# Shaping a minibinder for the surface of YbaZ

A protein surface that mixes greasy side chains with polar groups poses an awkward chemical problem. A binder gains by covering the nonpolar parts, but it must compensate any polar group that it strips of water. The site considered here, on the DNA base-flipping protein YbaZ from Pseudomonas, spread such a mixture across helices and loops.

The target sequence: MTDEFNSQLHNTADHTAAIRRTALYTVLAQVPEGKVVTYGQLAELAMLGRAARWVGRTLSQLPDGTRLPWHRVVAAGGRLSLDAGTCSGAEQRARLRSEGVLIMKNRVDMARHGWRPEQACG

The starting minibinder, 91 residues long: SEDIFDPNDNEEEIERLRRELEELIREVKEAYRKRGYRLTVKIEPNQFGNTPPLKLVRIFDQNGNEVFFGLLYRSPKGYRKLMKKLRKLLQ

The predicted pose of the binder on its target:
């Protein structure tokens, strides 16, 4: 196995991942203050298919100080999967509360705070 | 095979699909106009640079309500996926 072959495979994987990350970040940047989106909904809006786990992993790799609103991403049903005892989980809850998002029993009310950038008409 | 990439064939197919998308958008606007809505369509480059060739497609009614949100990747598959999603507004 030559270094050229391995380099080609590595470069292709990097380009695919960059495309997927750009799609994810483009959608995430549109989530309004006071609204939330689930990992699965974010994946679908970004045209990534059923990729909620990939979305979660990718968001966990965002650098400290990012301006992307990762705190507006929640698990199915509005559940806050980042543990409140961690720095990230505490920050998420603080930022959501500062935006007027109500958190009750570790859940966000998706009927009130769920982002719906399109109607489910048919 | 239609899976074999040919730059000239791809660009011709992309241009055809671009025109089909324009027609579909007109159909959606007219369908909504008949229901009393005036739609504004925004197709904008993504805010994270020019690579990849990915655009944000959003549609709003006259009250600012968003009725469509999608991404357009500049490829035949990208156009077809966006148009499939957009056609759901005609149901």

All structures and outcomes below came from computer prediction, and none was measured.

In the starting model, the binder's second and third strands lay against the target's helices, with Leu54, Leu56, Phe69, Leu71 and Tyr73 facing the site. Binder loops added contacts, including those of Phe48, while Lys81 and Lys85 reached over from the second helix. Each variant was made from the best design so far, the incumbent, and compared with it.

1. With F69Q, the binder was predicted to hold the target far less firmly. Phe69, on the third strand, had nestled among the target's Val27, Gln30, Leu45, Trp115 and Pro117. The variant could not be placed reliably, but a polar amide is plausibly a poor substitute in such largely nonpolar surroundings. The starting design remained the incumbent.

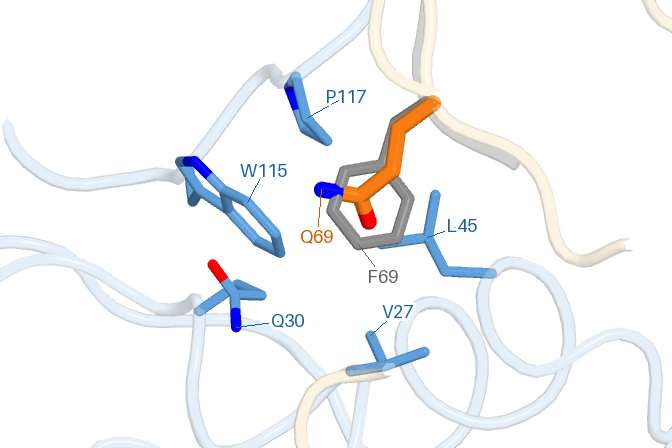
F69Q laid onto the earlier pose, with the old side chain gray, the new one orange, and target Val27, Gln30, Leu45, Trp115 and Pro117 blue. In every panel, a dashed line is a polar contact in that particular model; the discussion ignores those that don't recur across predictions.

2. The binder was altered by L71M, and its predicted grip tightened. This third-strand position kept the target's Ala23, Ala46 and Met47 as neighbours and traded Val27 for Thr26. Elsewhere, binder Phe5 met target Thr16, and binder Pro53 and Leu54 met target Ile19. The flexible, unbranched methionine may have let the surfaces settle together more closely. L71M was carried forward.

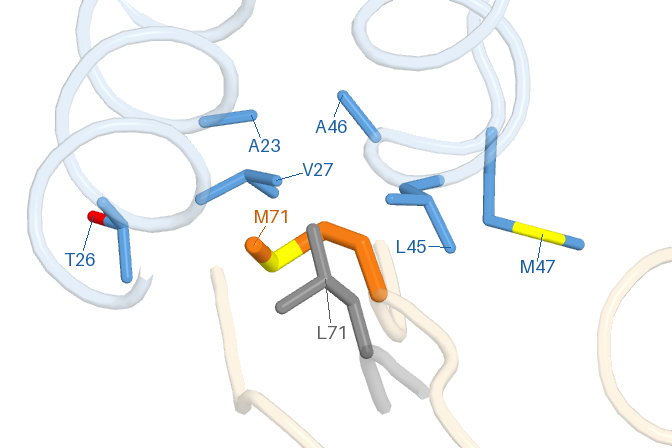
L71M with target Ala23, Thr26, Val27, Leu45, Ala46 and Met47.

3. For F69I, computed affinity showed a steep decline from the incumbent. By now, binder Phe69 also touched target Glu118 and made a backbone hydrogen bond to it. Isoleucine yielded no dependable model of the complex. It is nonpolar, but its short, branched shape probably fitted the space less well than the ring.

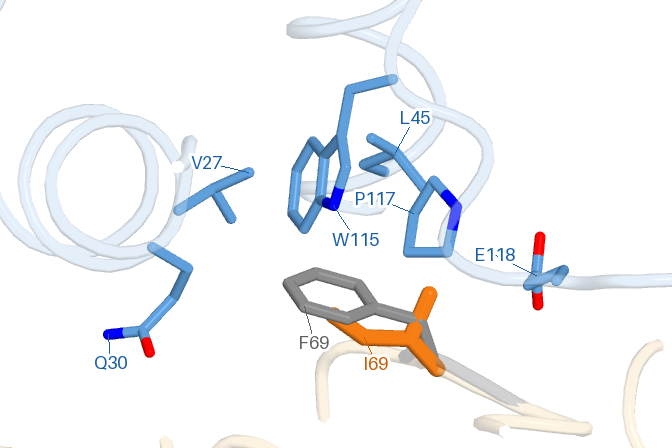
F69I laid onto the earlier pose, with target Val27, Gln30, Leu45, Trp115, Pro117 and Glu118.

4. In the screen, F5M/V67I was predicted to weaken binding greatly. The binder's loop residue Phe5 had rested against target Thr16 and Ile19, while its third-strand Val67 only grazed target Glu118, Gln119 and Cys121. The variant's placement was uncertain, and because the replacements came together, neither could be blamed alone.

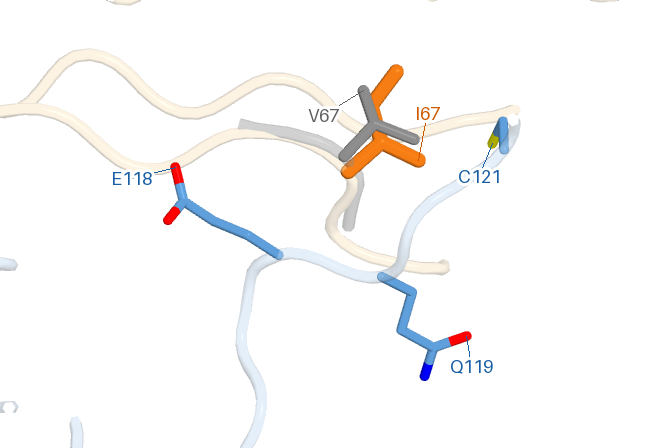
V67I laid onto the earlier pose, with target Glu118, Gln119 and Cys121.

5. With F69M, the modelled binder held the target about as firmly as before. Methionine retained target Gln30, Leu45, Trp115 and Pro117 and the backbone bond to Glu118, but no longer packed against Val27 or Glu118. New hydrogen bonds joined binder Tyr37 and Met71 to the target backbone at Gly122 and Leu45, respectively, perhaps offsetting those losses. The incumbent stayed.

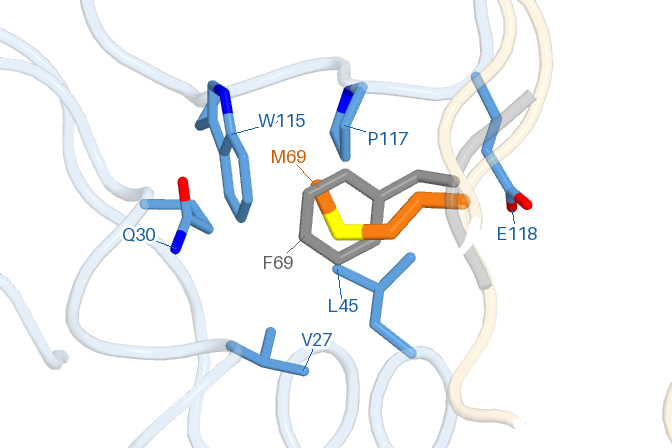
F69M with target Val27, Gln30, Leu45, Trp115, Pro117 and Glu118.

6. The binder received F69L, and its predicted grip loosened sharply. No trustworthy pose remained to compare with the ring's seat by target Leu45, Trp115 and Pro117. Leucine and methionine are both nonpolar and similar in volume, so their different outcomes suggested that reach and shape mattered here too.

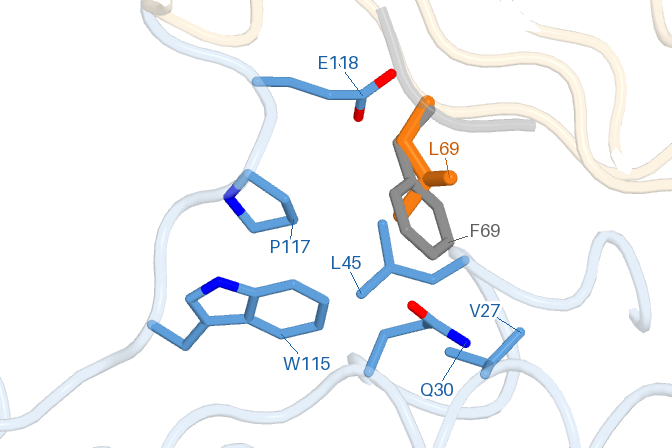
F69L laid onto the earlier pose, with target Val27, Gln30, Leu45, Trp115, Pro117 and Glu118.

7. For R38N/F69I, expected affinity fell below the incumbent's. Binder Ile69 reached target Gln30, Pro117 and Glu118 but missed Val27, Leu45 and Trp115, consistent with a side chain too short for the patch. Binder loop position 38 had no lasting target contact before or after, so the contacts did not explain why this pair suffered less than F69I alone.

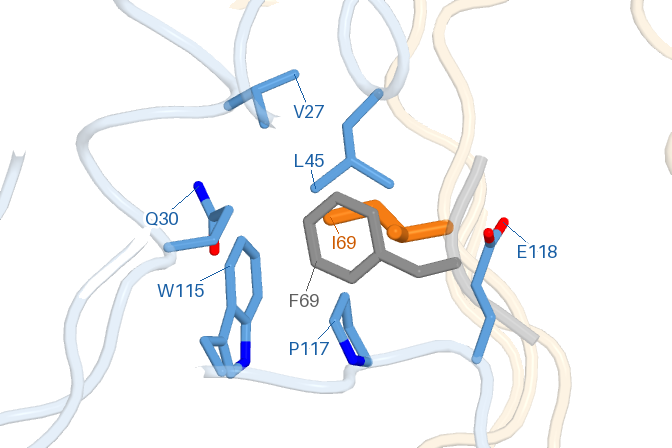
F69I with target Val27, Gln30, Leu45, Trp115, Pro117 and Glu118.

8. F69H was predicted to weaken binding severely, and the variant had no well-defined position on the target. Histidine offers a flat aromatic ring, but one smaller and more polar than phenylalanine's. Aromatic character alone was apparently insufficient beside the target's Val27, Leu45 and Trp115.

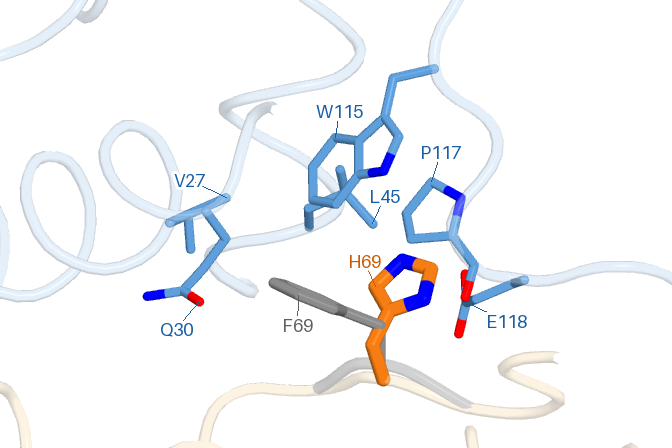
F69H laid onto the earlier pose, with target Val27, Gln30, Leu45, Trp115, Pro117 and Glu118.

9. With M71W, the binder was expected to hold the target much less firmly. Its Met71 had fitted among target Ala23, Thr26, Ala46 and Met47, whereas tryptophan gave no reliable arrangement. A space that accepted leucine and favored methionine was probably too tight for a rigid double ring.

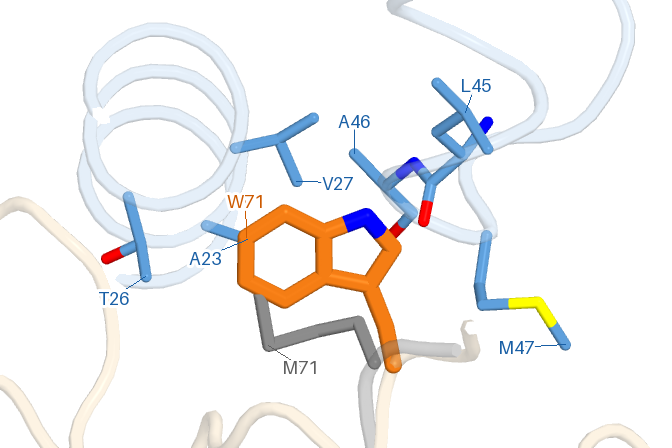
M71W laid onto the earlier pose, with target Ala23, Thr26, Val27, Leu45, Ala46 and Met47.

10. The binder was altered by K85N, which greatly loosened its computed grip. Lys85, on the second helix, had lain against target Met47 and formed a salt bridge with target Glu118. Short, neutral asparagine merely brushed Met47, and the backbone bond between binder Glu66 and target Gln119 also disappeared. New contacts from binder Ile4 and Phe5 apparently could not make up for the lost reach and charge.

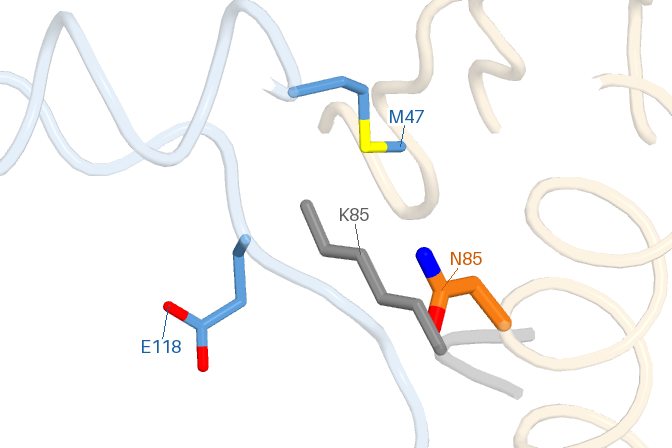
K85N with target Met47 and Glu118.

11. For E66L, predicted affinity dropped far below the incumbent's. Yet this binder loop position kept both its contact with target Pro117 and its backbone bond to Gln119. Contacts shifted farther away, where binder Pro53 and Leu54 left target Ile19 and binder Met71 exchanged target Ala23 for Val27. The local contacts did not explain so large a decline.

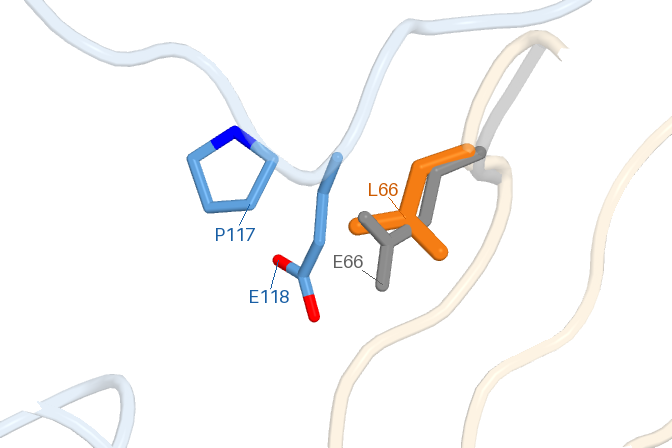
E66L with target Pro117 and Glu118.

12. In the screen, P53E was predicted to strengthen binding. Proline in this binder loop had touched target Ile19, and glutamate preserved that contact while adding a hydrogen bond to target His15. The gain plausibly came from pairing a short hydrocarbon stem with a tip that accepts hydrogen bonds. The incumbent now carried P53E/L71M.

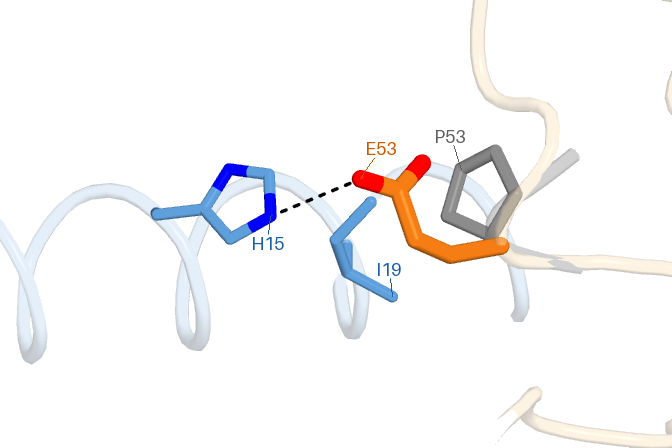
P53E with target His15 and Ile19.

13. With E66R/L82A, the modelled binder held the target less firmly. At binder position 66, a hydrogen bond to the backbone of target Pro117 replaced packing against that residue, while second-helix position 82 only skimmed target Met47 in either form. Binder Leu56 and Arg58 both lost hold of target Gln30. That may have contributed, although the effects of the two replacements could not be separated.

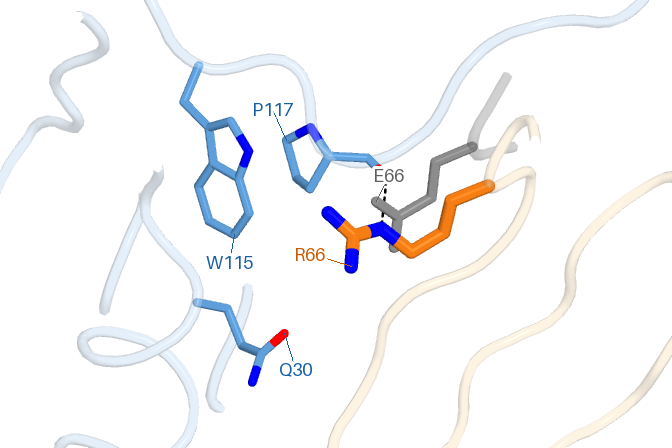
E66R with target Gln30, Trp115 and Pro117.

14. The binder received K85S, and its predicted grip loosened. Like asparagine, serine gave up the salt bridge to target Glu118 and scarcely reached Met47. Backbone bonds from binder Glu66 to target Gln119 and from binder Phe69 to target Glu118 went too, suggesting that the lysine helped secure this stretch of target loop.

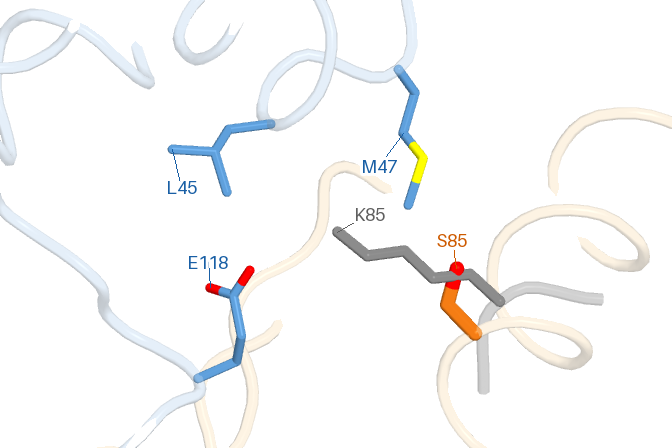
K85S with target Leu45, Met47 and Glu118.

15. For Q47S, computed affinity showed no real departure from the incumbent. The binder's loop glutamine had made only glancing contact with target Ala29 and Gln30, and serine made none that persisted. There was probably little to lose at this peripheral position. The replacement was not kept.

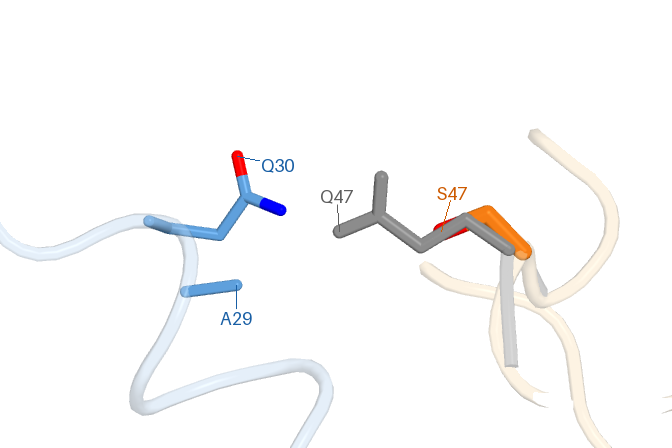
Q47S with target Ala29 and Gln30.

16. N46P/F69M was predicted to strengthen binding. In the binder's loop, Asn46 had hydrogen-bonded to target Thr26, whereas proline sat against both Thr22 and Thr26. Binder Met69 again met target Gln30, Leu45, Trp115 and Pro117, and binder Met71 gained a backbone bond to Leu45. F69M alone had been neutral in an earlier incumbent, which hinted that proline helped, perhaps by stiffening the loop, but N46P was never tested alone. Both replacements were carried forward.

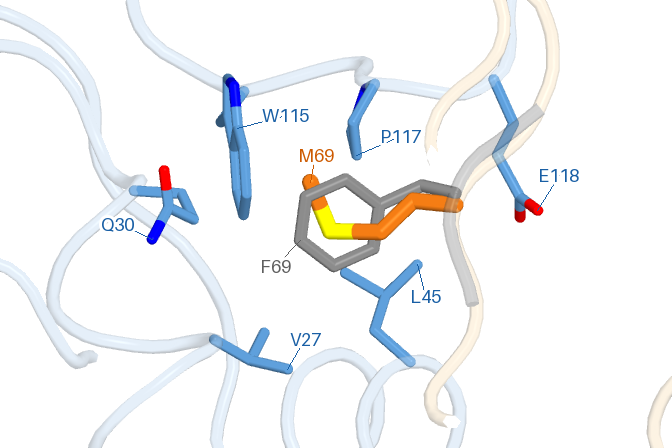
F69M with target Val27, Gln30, Leu45, Trp115, Pro117 and Glu118.

17. With K81M, the binder was predicted to hold the target about as firmly as the incumbent did. On the second helix, Lys81 had donated a hydrogen bond to the backbone of target Met47, and methionine made nonpolar contact with that residue instead. One interaction seemed to compensate for the other, and lysine stayed.

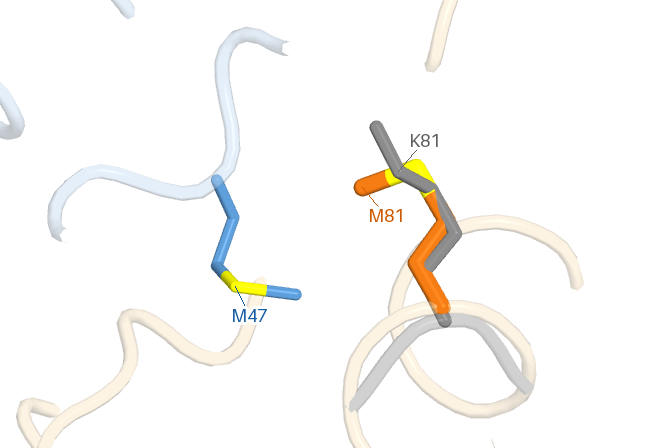
K81M with target Met47.

18. The binder was altered by Y73A, and its modelled grip loosened. Tyr73, on the third strand, had covered target Ile19, Ala23 and Met47 and hydrogen-bonded to the backbone of Ala46. Alanine maintained none of this, and the backbone bond from binder Met71 to target Leu45 was lost. Tyrosine's broad ring and polar tip appeared well suited to this mixed surface.

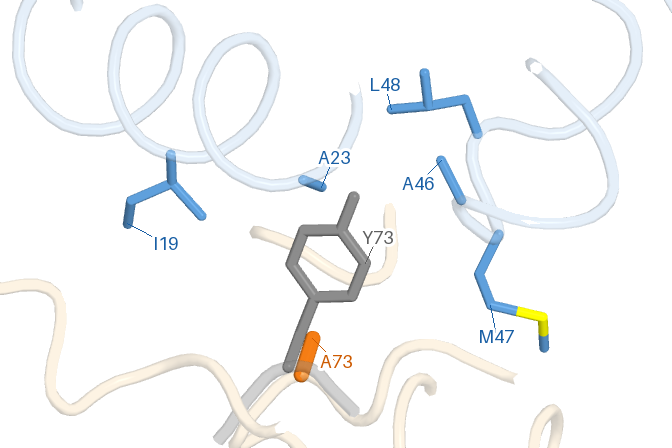
Y73A with target Ile19, Ala23, Ala46, Met47 and Leu48.

19. For F68P, predicted affinity declined steeply from the incumbent, and no convincing complex emerged. Binder Phe68 had hardly met target Pro117 and Glu118, so lost contacts were an unlikely cause. Proline lacks a backbone amide hydrogen and restricts the chain's geometry, so it may have distorted the third strand beside binder Met69.

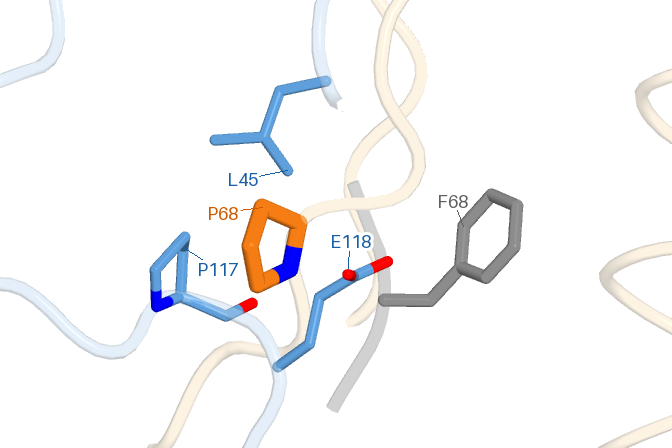
F68P laid onto the earlier pose, with target Leu45, Pro117 and Glu118.

The best design overall carried N46P/P53E/F69M/L71M. It was predicted to bind far better than the start, and its interface was modelled with confidence.

Its sequence: SEDIFDPNDNEEEIERLRRELEELIREVKEAYRKRGYRLTVKIEPPQFGNTPELKLVRIFDQNGNEVFMGMLYRSPKGYRKLMKKLRKLLQ

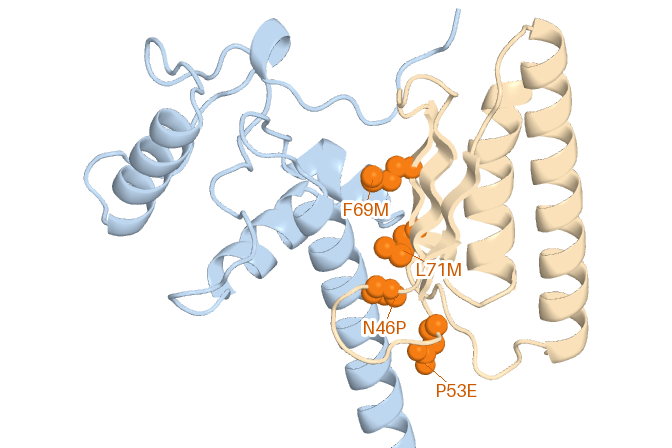
The whole final complex, with the target pale blue, the binder pale orange, and side chains that differ from the start as orange spheres.

Against this target, the predictions favored an interface built around the binder's third strand. Position 69 suited phenylalanine or methionine, nonpolar side chains able to reach target Leu45 and Trp115. Position 71 did best with methionine between target Ala23 and Met47, and position 73 preferred tyrosine, with its packing and hydrogen bond, to alanine. Binder Phe48, Leu54 and Leu56 extended the nonpolar contact, although they were never varied.

Around that core, the predictions favored a long, positive lysine at binder position 85 for target Glu118, and glutamate at binder position 53 for target His15. They also favored proline at 46 alongside methionine at 69, and keeping glutamate at 66, for reasons that remained unclear. Binder positions 47 and 81 each tolerated the replacement tried. The choices to avoid in the binder were polar or branched aliphatic side chains at 69, a bulky double ring at 71, short side chains at 73 or 85, and proline at 68 within the third strand.